Side-chain replacements in a minibinder against a Holliday junction resolvase

The starting design was a 72-residue helical minibinder, modelled against a Holliday junction resolvase from the TACK group of archaea. All structures and binding outcomes came from prediction, not measurement.

Target sequence: MSRGYVRGRYAEERLVAKLLTAGWIACRTPMSGGAAQVDVEAIKPSERRLALIEVKSTLKSSITIPVDSLEKMRARFESWYKHMMRDDWRVEYVLAVLWRVKGGRGFWTLKDIRGYVEQAKPLTARRDDKEWTWRP

Starting binder sequence: MTKREIRVALALARRRGIPIAADQAALIEELLAEPEPTPTDEEYERFRRRYGEDAAGRALLVFILREDAARR

The binder lay with helix 4 across the target's strands, where Leu61, Ile64 and Leu65 surrounded target Ile43. Further along, Asp68 formed salt bridges with target Arg48 and Arg86, while Gln24 in helix 2 hydrogen-bonded to the backbone of target Gly23. Residues belong to the binder unless marked as the target's.

Step 1. Leu27Ile+Val62Met altered a helix 2 residue that grazed target Pro45 and a helix 4 residue resting on target Met84. This variant was a weaker predicted binder than the starting design. It could not be placed reliably on the target, and neither replacement could be blamed alone.

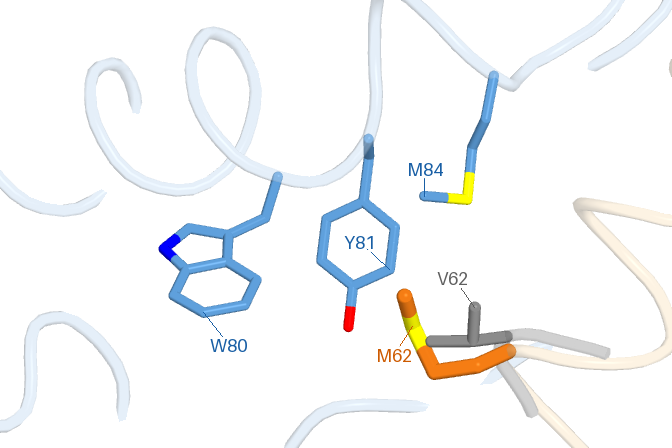
Val62Met beside target Trp80, Tyr81 and Met84, with the old side chain gray, the new one orange and target residues blue. Here and below, any dashes link polar atoms that lie close in one sampled model; a bond that most other predictions lack is treated as absent in the text.

Step 2. Leu61Val+Arg66Phe changed two helix 4 residues: Leu61 lay against target Glu41, Ala42, Ile43 and Tyr81, and Arg66 against target Met84. In terms of predicted binding, the pair was a large setback from the starting design. No dependable pose emerged. Valine may have underfilled its site, or phenylalanine may have been too bulky.

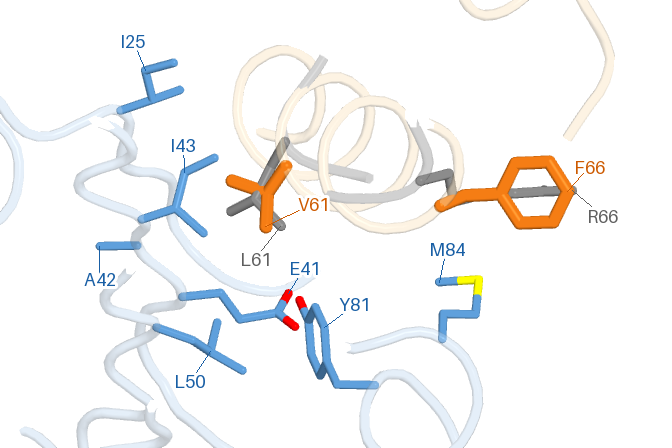
Leu61Val+Arg66Phe with target Glu41, Ile43, Tyr81 and Met84.

Step 3. Asp23Glu+Leu61Met lengthened a helix 2 residue without a steady target partner and exchanged the leucine over target Ile43. The predicted verdict was improved binding, and this became the best design so far. Met61 kept the leucine's contacts and added target Ile25, while Glu23 brushed target Gly23. Flexible methionine plausibly suited this hydrophobic patch, but the gain could not be assigned to either replacement.

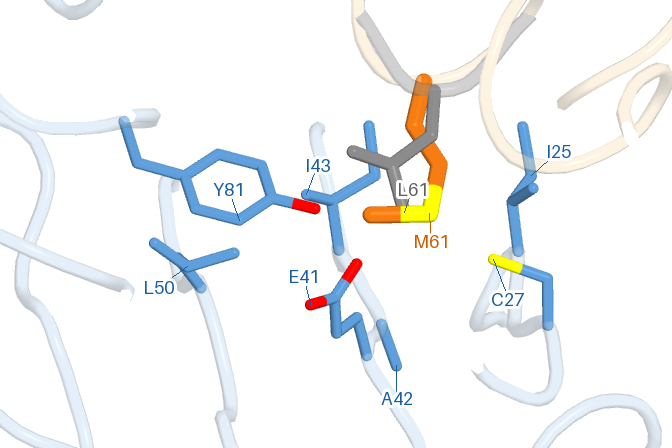
Leu61Met among target Ile25, Glu41, Ile43 and Tyr81.

Step 4. Met61Tyr put an aromatic ring where methionine touched target Ile25, Glu41, Ala42, Ile43 and Tyr81. The model indicated greatly impaired binding relative to the best design so far. No reliable placement was found; the large, rigid ring probably could not fit between helix 4 and the target's strands.

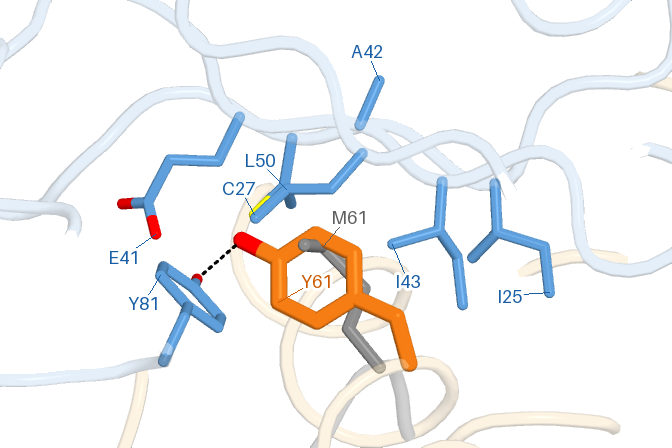
Met61Tyr among target Ile25, Ala42, Ile43 and Tyr81.

Step 5. Arg58Pro removed a helix 4 arginine that touched target Cys27 and paired with target Glu41, although near the like charge of target Arg76. The variant was predicted to bind more weakly than the best design so far. Its pose was uncertain. Proline cannot form the salt bridge and lacks a backbone amide hydrogen, so it may also have disturbed the helix.

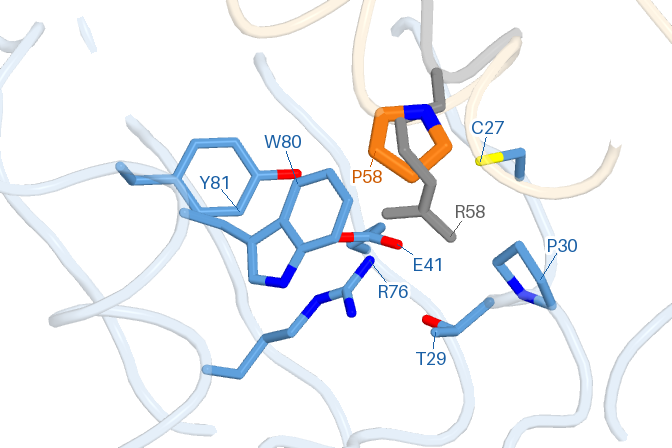
Arg58Pro near target Cys27, Glu41 and Arg76.

Step 6. Pro19Arg changed a loop residue lying on target Val16 and Leu20. For predicted binding, it was neither a gain nor a loss, and it was not kept. Arginine only skimmed target Leu20, suggesting that the proline's packing contributed little.

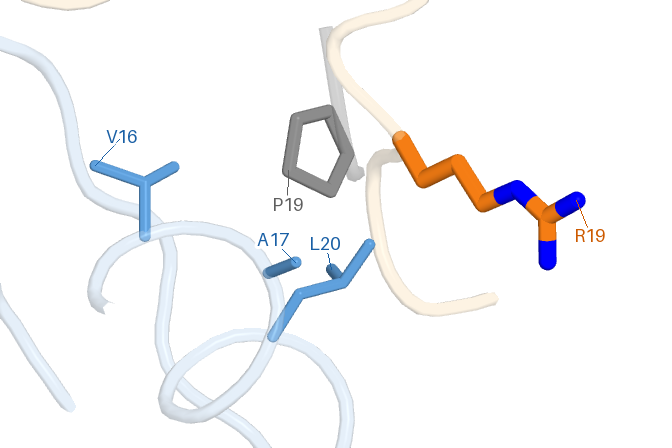
Pro19Arg beside target Val16, Ala17 and Leu20.

Step 7. Asp68Pro replaced a helix 4 aspartate that paired with target Arg48 and hydrogen-bonded to target Trp89. The computed verdict was worse binding than the best design so far. Proline made only glancing contact with target Arg86, and binder Arg72 lost its contact with that residue. Distortion of the helix end was a likely cause.

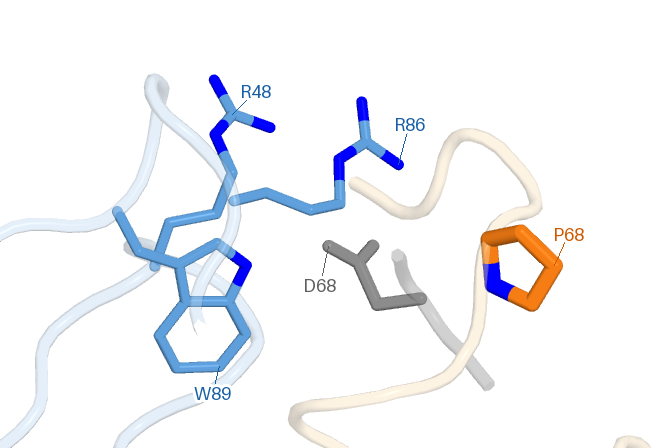
Asp68Pro near target Arg48, Arg86 and Trp89.

Step 8. Gln24Asn shortened the amide that bonded to the backbone of target Gly23 and rested on target Ile25 and Pro45. The model returned greatly improved binding, making this the best design so far. Asparagine retained those contacts. Elsewhere, Ile18 reached target Leu20 and Glu23 hydrogen-bonded to target Ser46, while Met61 left target Tyr81. The shorter side chain may have seated helix 2 more closely while preserving the backbone bond.

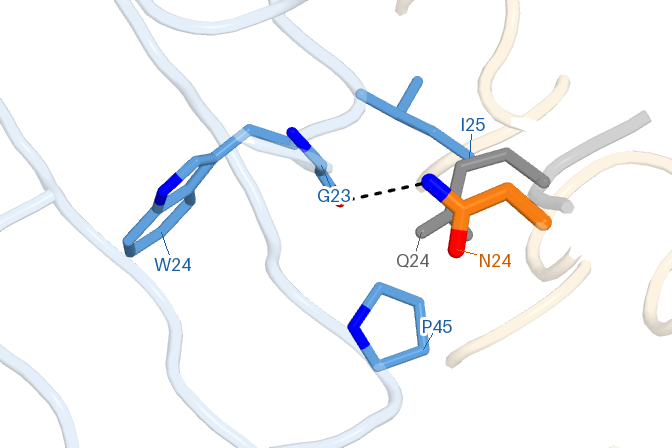
Gln24Asn with target Gly23, Trp24, Ile25 and Pro45.

Step 9. Glu23Ala+Asn24Asp changed the residues hydrogen-bonded to target Ser46 and Gly23, respectively. This variant was a far weaker predicted binder than the best design so far. Both bonds disappeared, although Asp24 still touched target Ile25 and Pro45, and Asp54 gained a salt bridge to target Arg28. Charged aspartate cannot donate a hydrogen bond to a backbone carbonyl, a plausible cause, though its effect was not isolated.

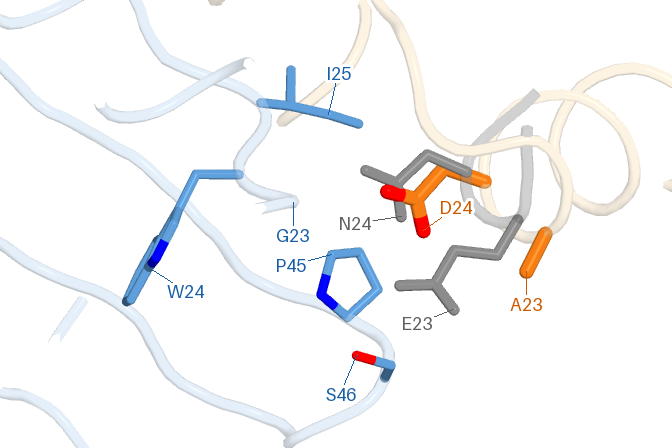
Glu23Ala+Asn24Asp with target Gly23, Ile25, Pro45 and Ser46.

Step 10. Asp68Leu put a hydrophobic residue in place of the aspartate that engaged target Arg48 and Trp89 and sat near target Asp88. In predicted binding, it was level with the best design so far, and aspartate was retained. Leucine lay against target Trp89. That packing, with relief of repulsion from target Asp88, may have offset the lost polar bonds.

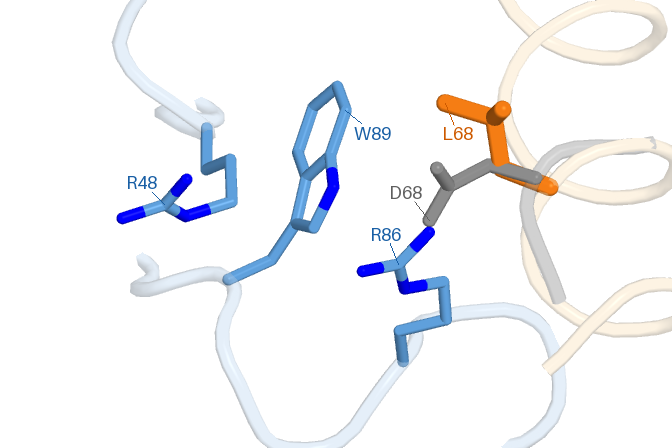
Asp68Leu near target Arg48, Arg86 and Trp89.

Step 11. Tyr44Ile altered a helix 3 residue with no lasting target contact. Predicted binding was judged improved, and the variant became the best design so far. Isoleucine also stayed off the target. Elsewhere, Ile18 met target Ala17, Ile20 met target Ile25 and Asp54 paired with target Arg28, while Pro19 left target Leu20 and Glu23 lost its bond to target Ser46. The effect was presumably indirect, perhaps through the packing of the binder's helices.

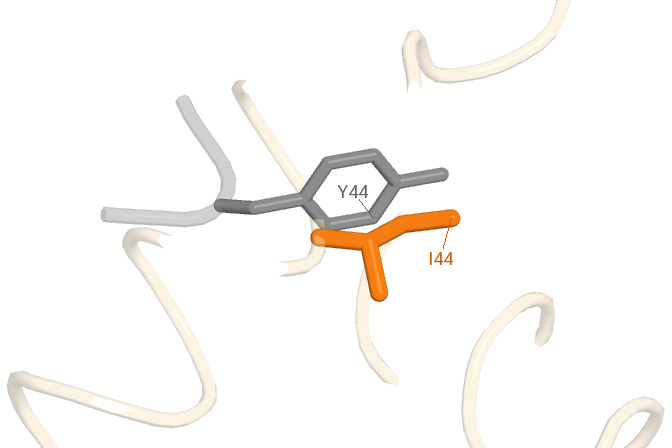
Tyr44Ile, with no target residue near enough to be drawn.

Step 12. Met61Ile introduced a branched side chain where methionine spanned target Ile25, Glu41, Ala42, Ile43 and Tyr81. The model showed essentially unaltered binding, and methionine stayed. Isoleucine kept these partners except target Glu41, suggesting that the site accepted aliphatic residues of similar volume.

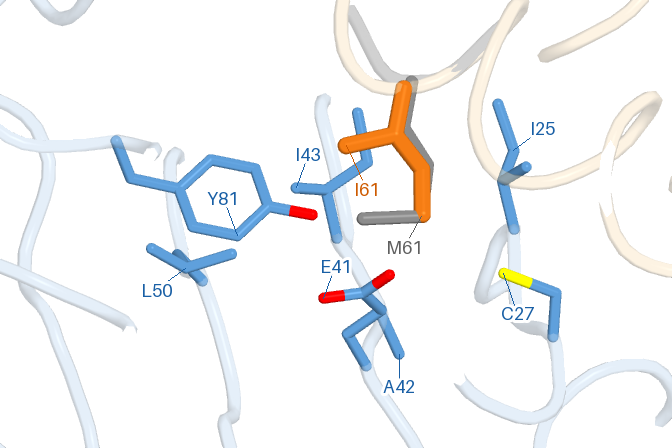
Met61Ile among target Ile25, Ala42, Ile43 and Tyr81.

Step 13. Asn24Val placed a nonpolar residue where the amide contacted target Gly23, Ile25 and Pro45. The variant was expected to bind far more weakly than the best design so far. Valine held only target Ile25. Losing the backbone hydrogen bond and the packing against target Pro45 probably loosened helix 2.

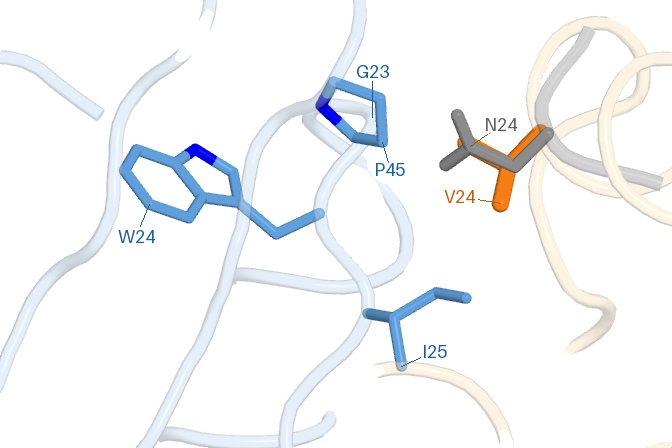
Asn24Val with target Gly23, Ile25 and Pro45.

Step 14. Ile20Phe+Ala69Leu enlarged a loop residue on target Ile25 and a helix 4 residue that scarcely reached target Met84, Met85 and Arg86. For computed binding, the pair fell far behind the best design so far. Phe20 added target Leu20 and Leu69 settled on target Met84 and Arg86, but Asn24 lost target Pro45. Extra bulk at either position may have shifted the binder.

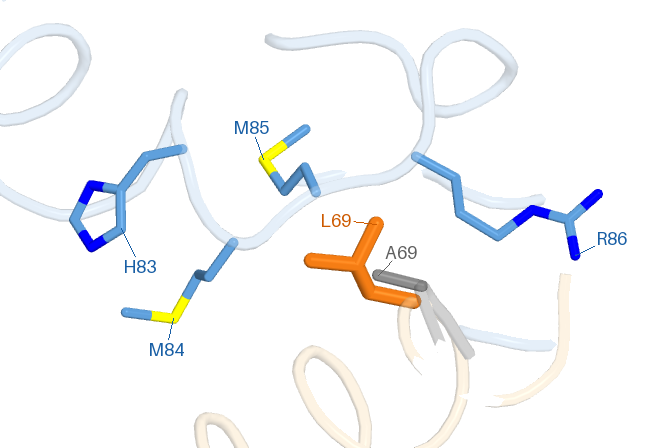
Ala69Leu beside target His83, Met84, Met85 and Arg86.

Step 15. Asp68Pro was tried again, now alongside Asn24 and Ile44, with the aspartate still engaging target Arg48 and Trp89. The predicted verdict was much worse binding than the best design so far. Proline had no stable target partner, and the distant Ile18 and Ile20 lost target Ala17 and Ile25, respectively. Since leucine had been tolerated here, helix disruption was a likelier cause than loss of charge.

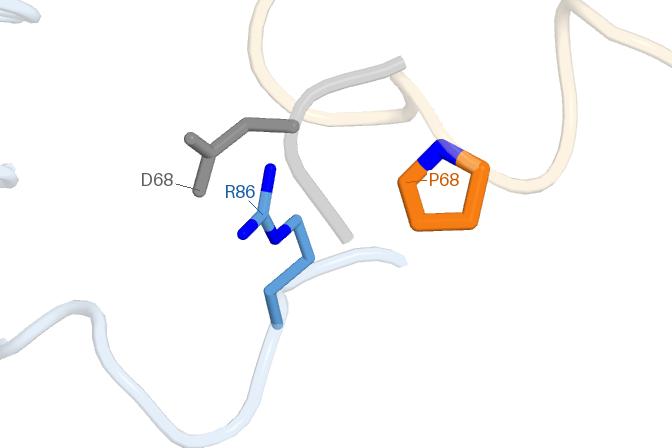
Asp68Pro near target Arg86, with the old binder laid onto the new pose.

Step 16. Asn24Arg introduced a long, charged side chain where asparagine met target Gly23, Ile25 and Pro45. The model reported severely impaired binding against the best design so far. No trustworthy pose resulted. Arginine can donate hydrogen bonds but was probably too long for this site.

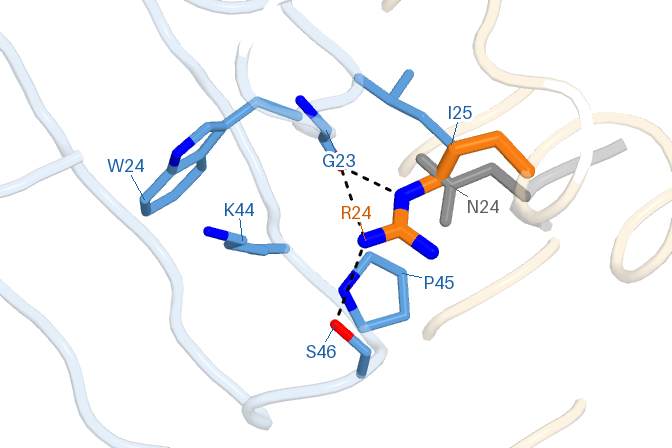
Asn24Arg with target Gly23, Ile25, Lys44 and Pro45.

Step 17. Val62Ile slightly enlarged the helix 4 residue resting on target Met84. The variant was about equal to the best design so far in predicted binding and was not adopted. Isoleucine touched the same methionine, and its extra carbon apparently found nothing further to cover.

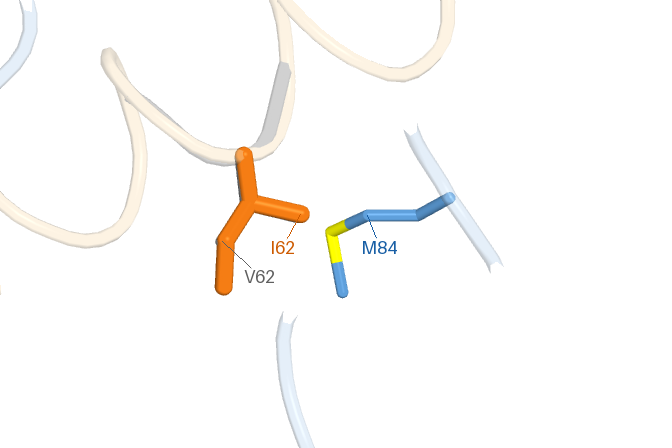
Val62Ile beside target Met84.

Step 18. Leu65Phe+Arg66Lys changed the leucine nestled among target Ile43, Tyr81, Met84, Met85 and Trp89, and the arginine on target Met84. In terms of predicted binding, this was a setback from the best design so far. Phe65 kept the leucine's partners, but Lys66 made no steady contact, and Asn24 lost target Pro45. Either a wedging ring or the lost arginine packing could have been responsible.

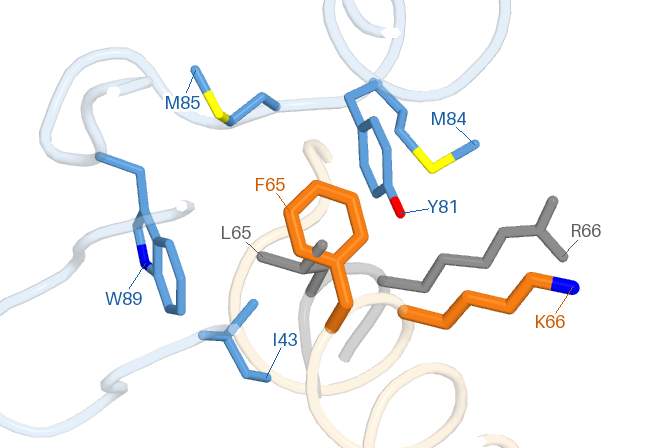
Leu65Phe+Arg66Lys with target Ile43, Tyr81, Met84, Met85 and Trp89.

Step 19. Ile18Met+Met61Leu changed a loop residue on target Ala17 and Leu20 and restored leucine where methionine covered target Ile25 and Ile43. The computed verdict was steady binding, and the pair was not kept. Met18 held only target Leu20, and Leu61 did not reach target Ile25. Unless the replacements offset each other, methionine offered little over leucine at position 61 in this background.

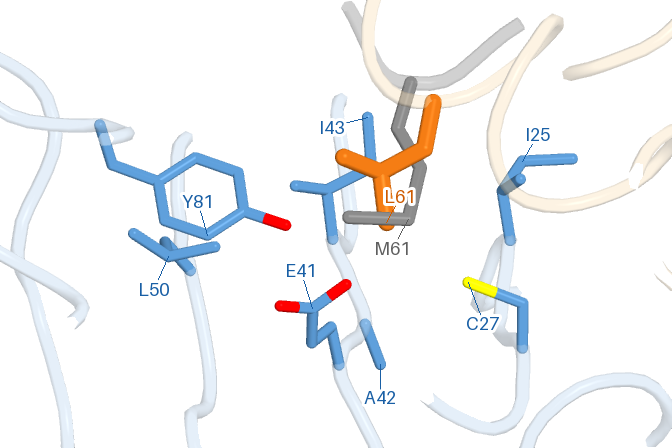
Met61Leu among target Ile25, Glu41, Ile43 and Tyr81.

The best design overall carried Asp23Glu+Gln24Asn+Tyr44Ile+Leu61Met. It was predicted to bind far better than the starting design, with a confidently modelled interface.

Final binder sequence: MTKREIRVALALARRRGIPIAAENAALIEELLAEPEPTPTDEEIERFRRRYGEDAAGRALMVFILREDAARR

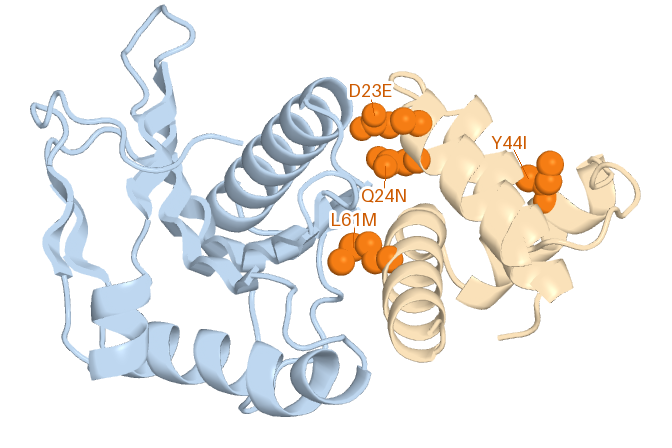
The final complex, with the target pale blue, the binder pale orange and side chains that differ from the start as orange spheres.

The predictions favored an intact helix 4 with medium-sized aliphatic residues over target Ile43 and Tyr81: methionine, isoleucine or leucine at position 61, alongside Ile64 and Leu65. Around this core, Asp54, Arg58 and Asp68 paired with target Arg28, Glu41 and Arg48, respectively, although leucine served about as well at 68. The sharpest preference was for asparagine at 24, a short amide able to bond to the backbone of target Gly23 while lying on target Ile25 and Pro45. Away from the interface, isoleucine was favored over tyrosine at 44.

The predictions disfavored proline at 58 or 68, tyrosine at 61, and valine or arginine at 24. Aspartate at 24, valine at 61 and added bulk at 20, 65 or 69 also appeared in poorer designs, though only in combination with other replacements.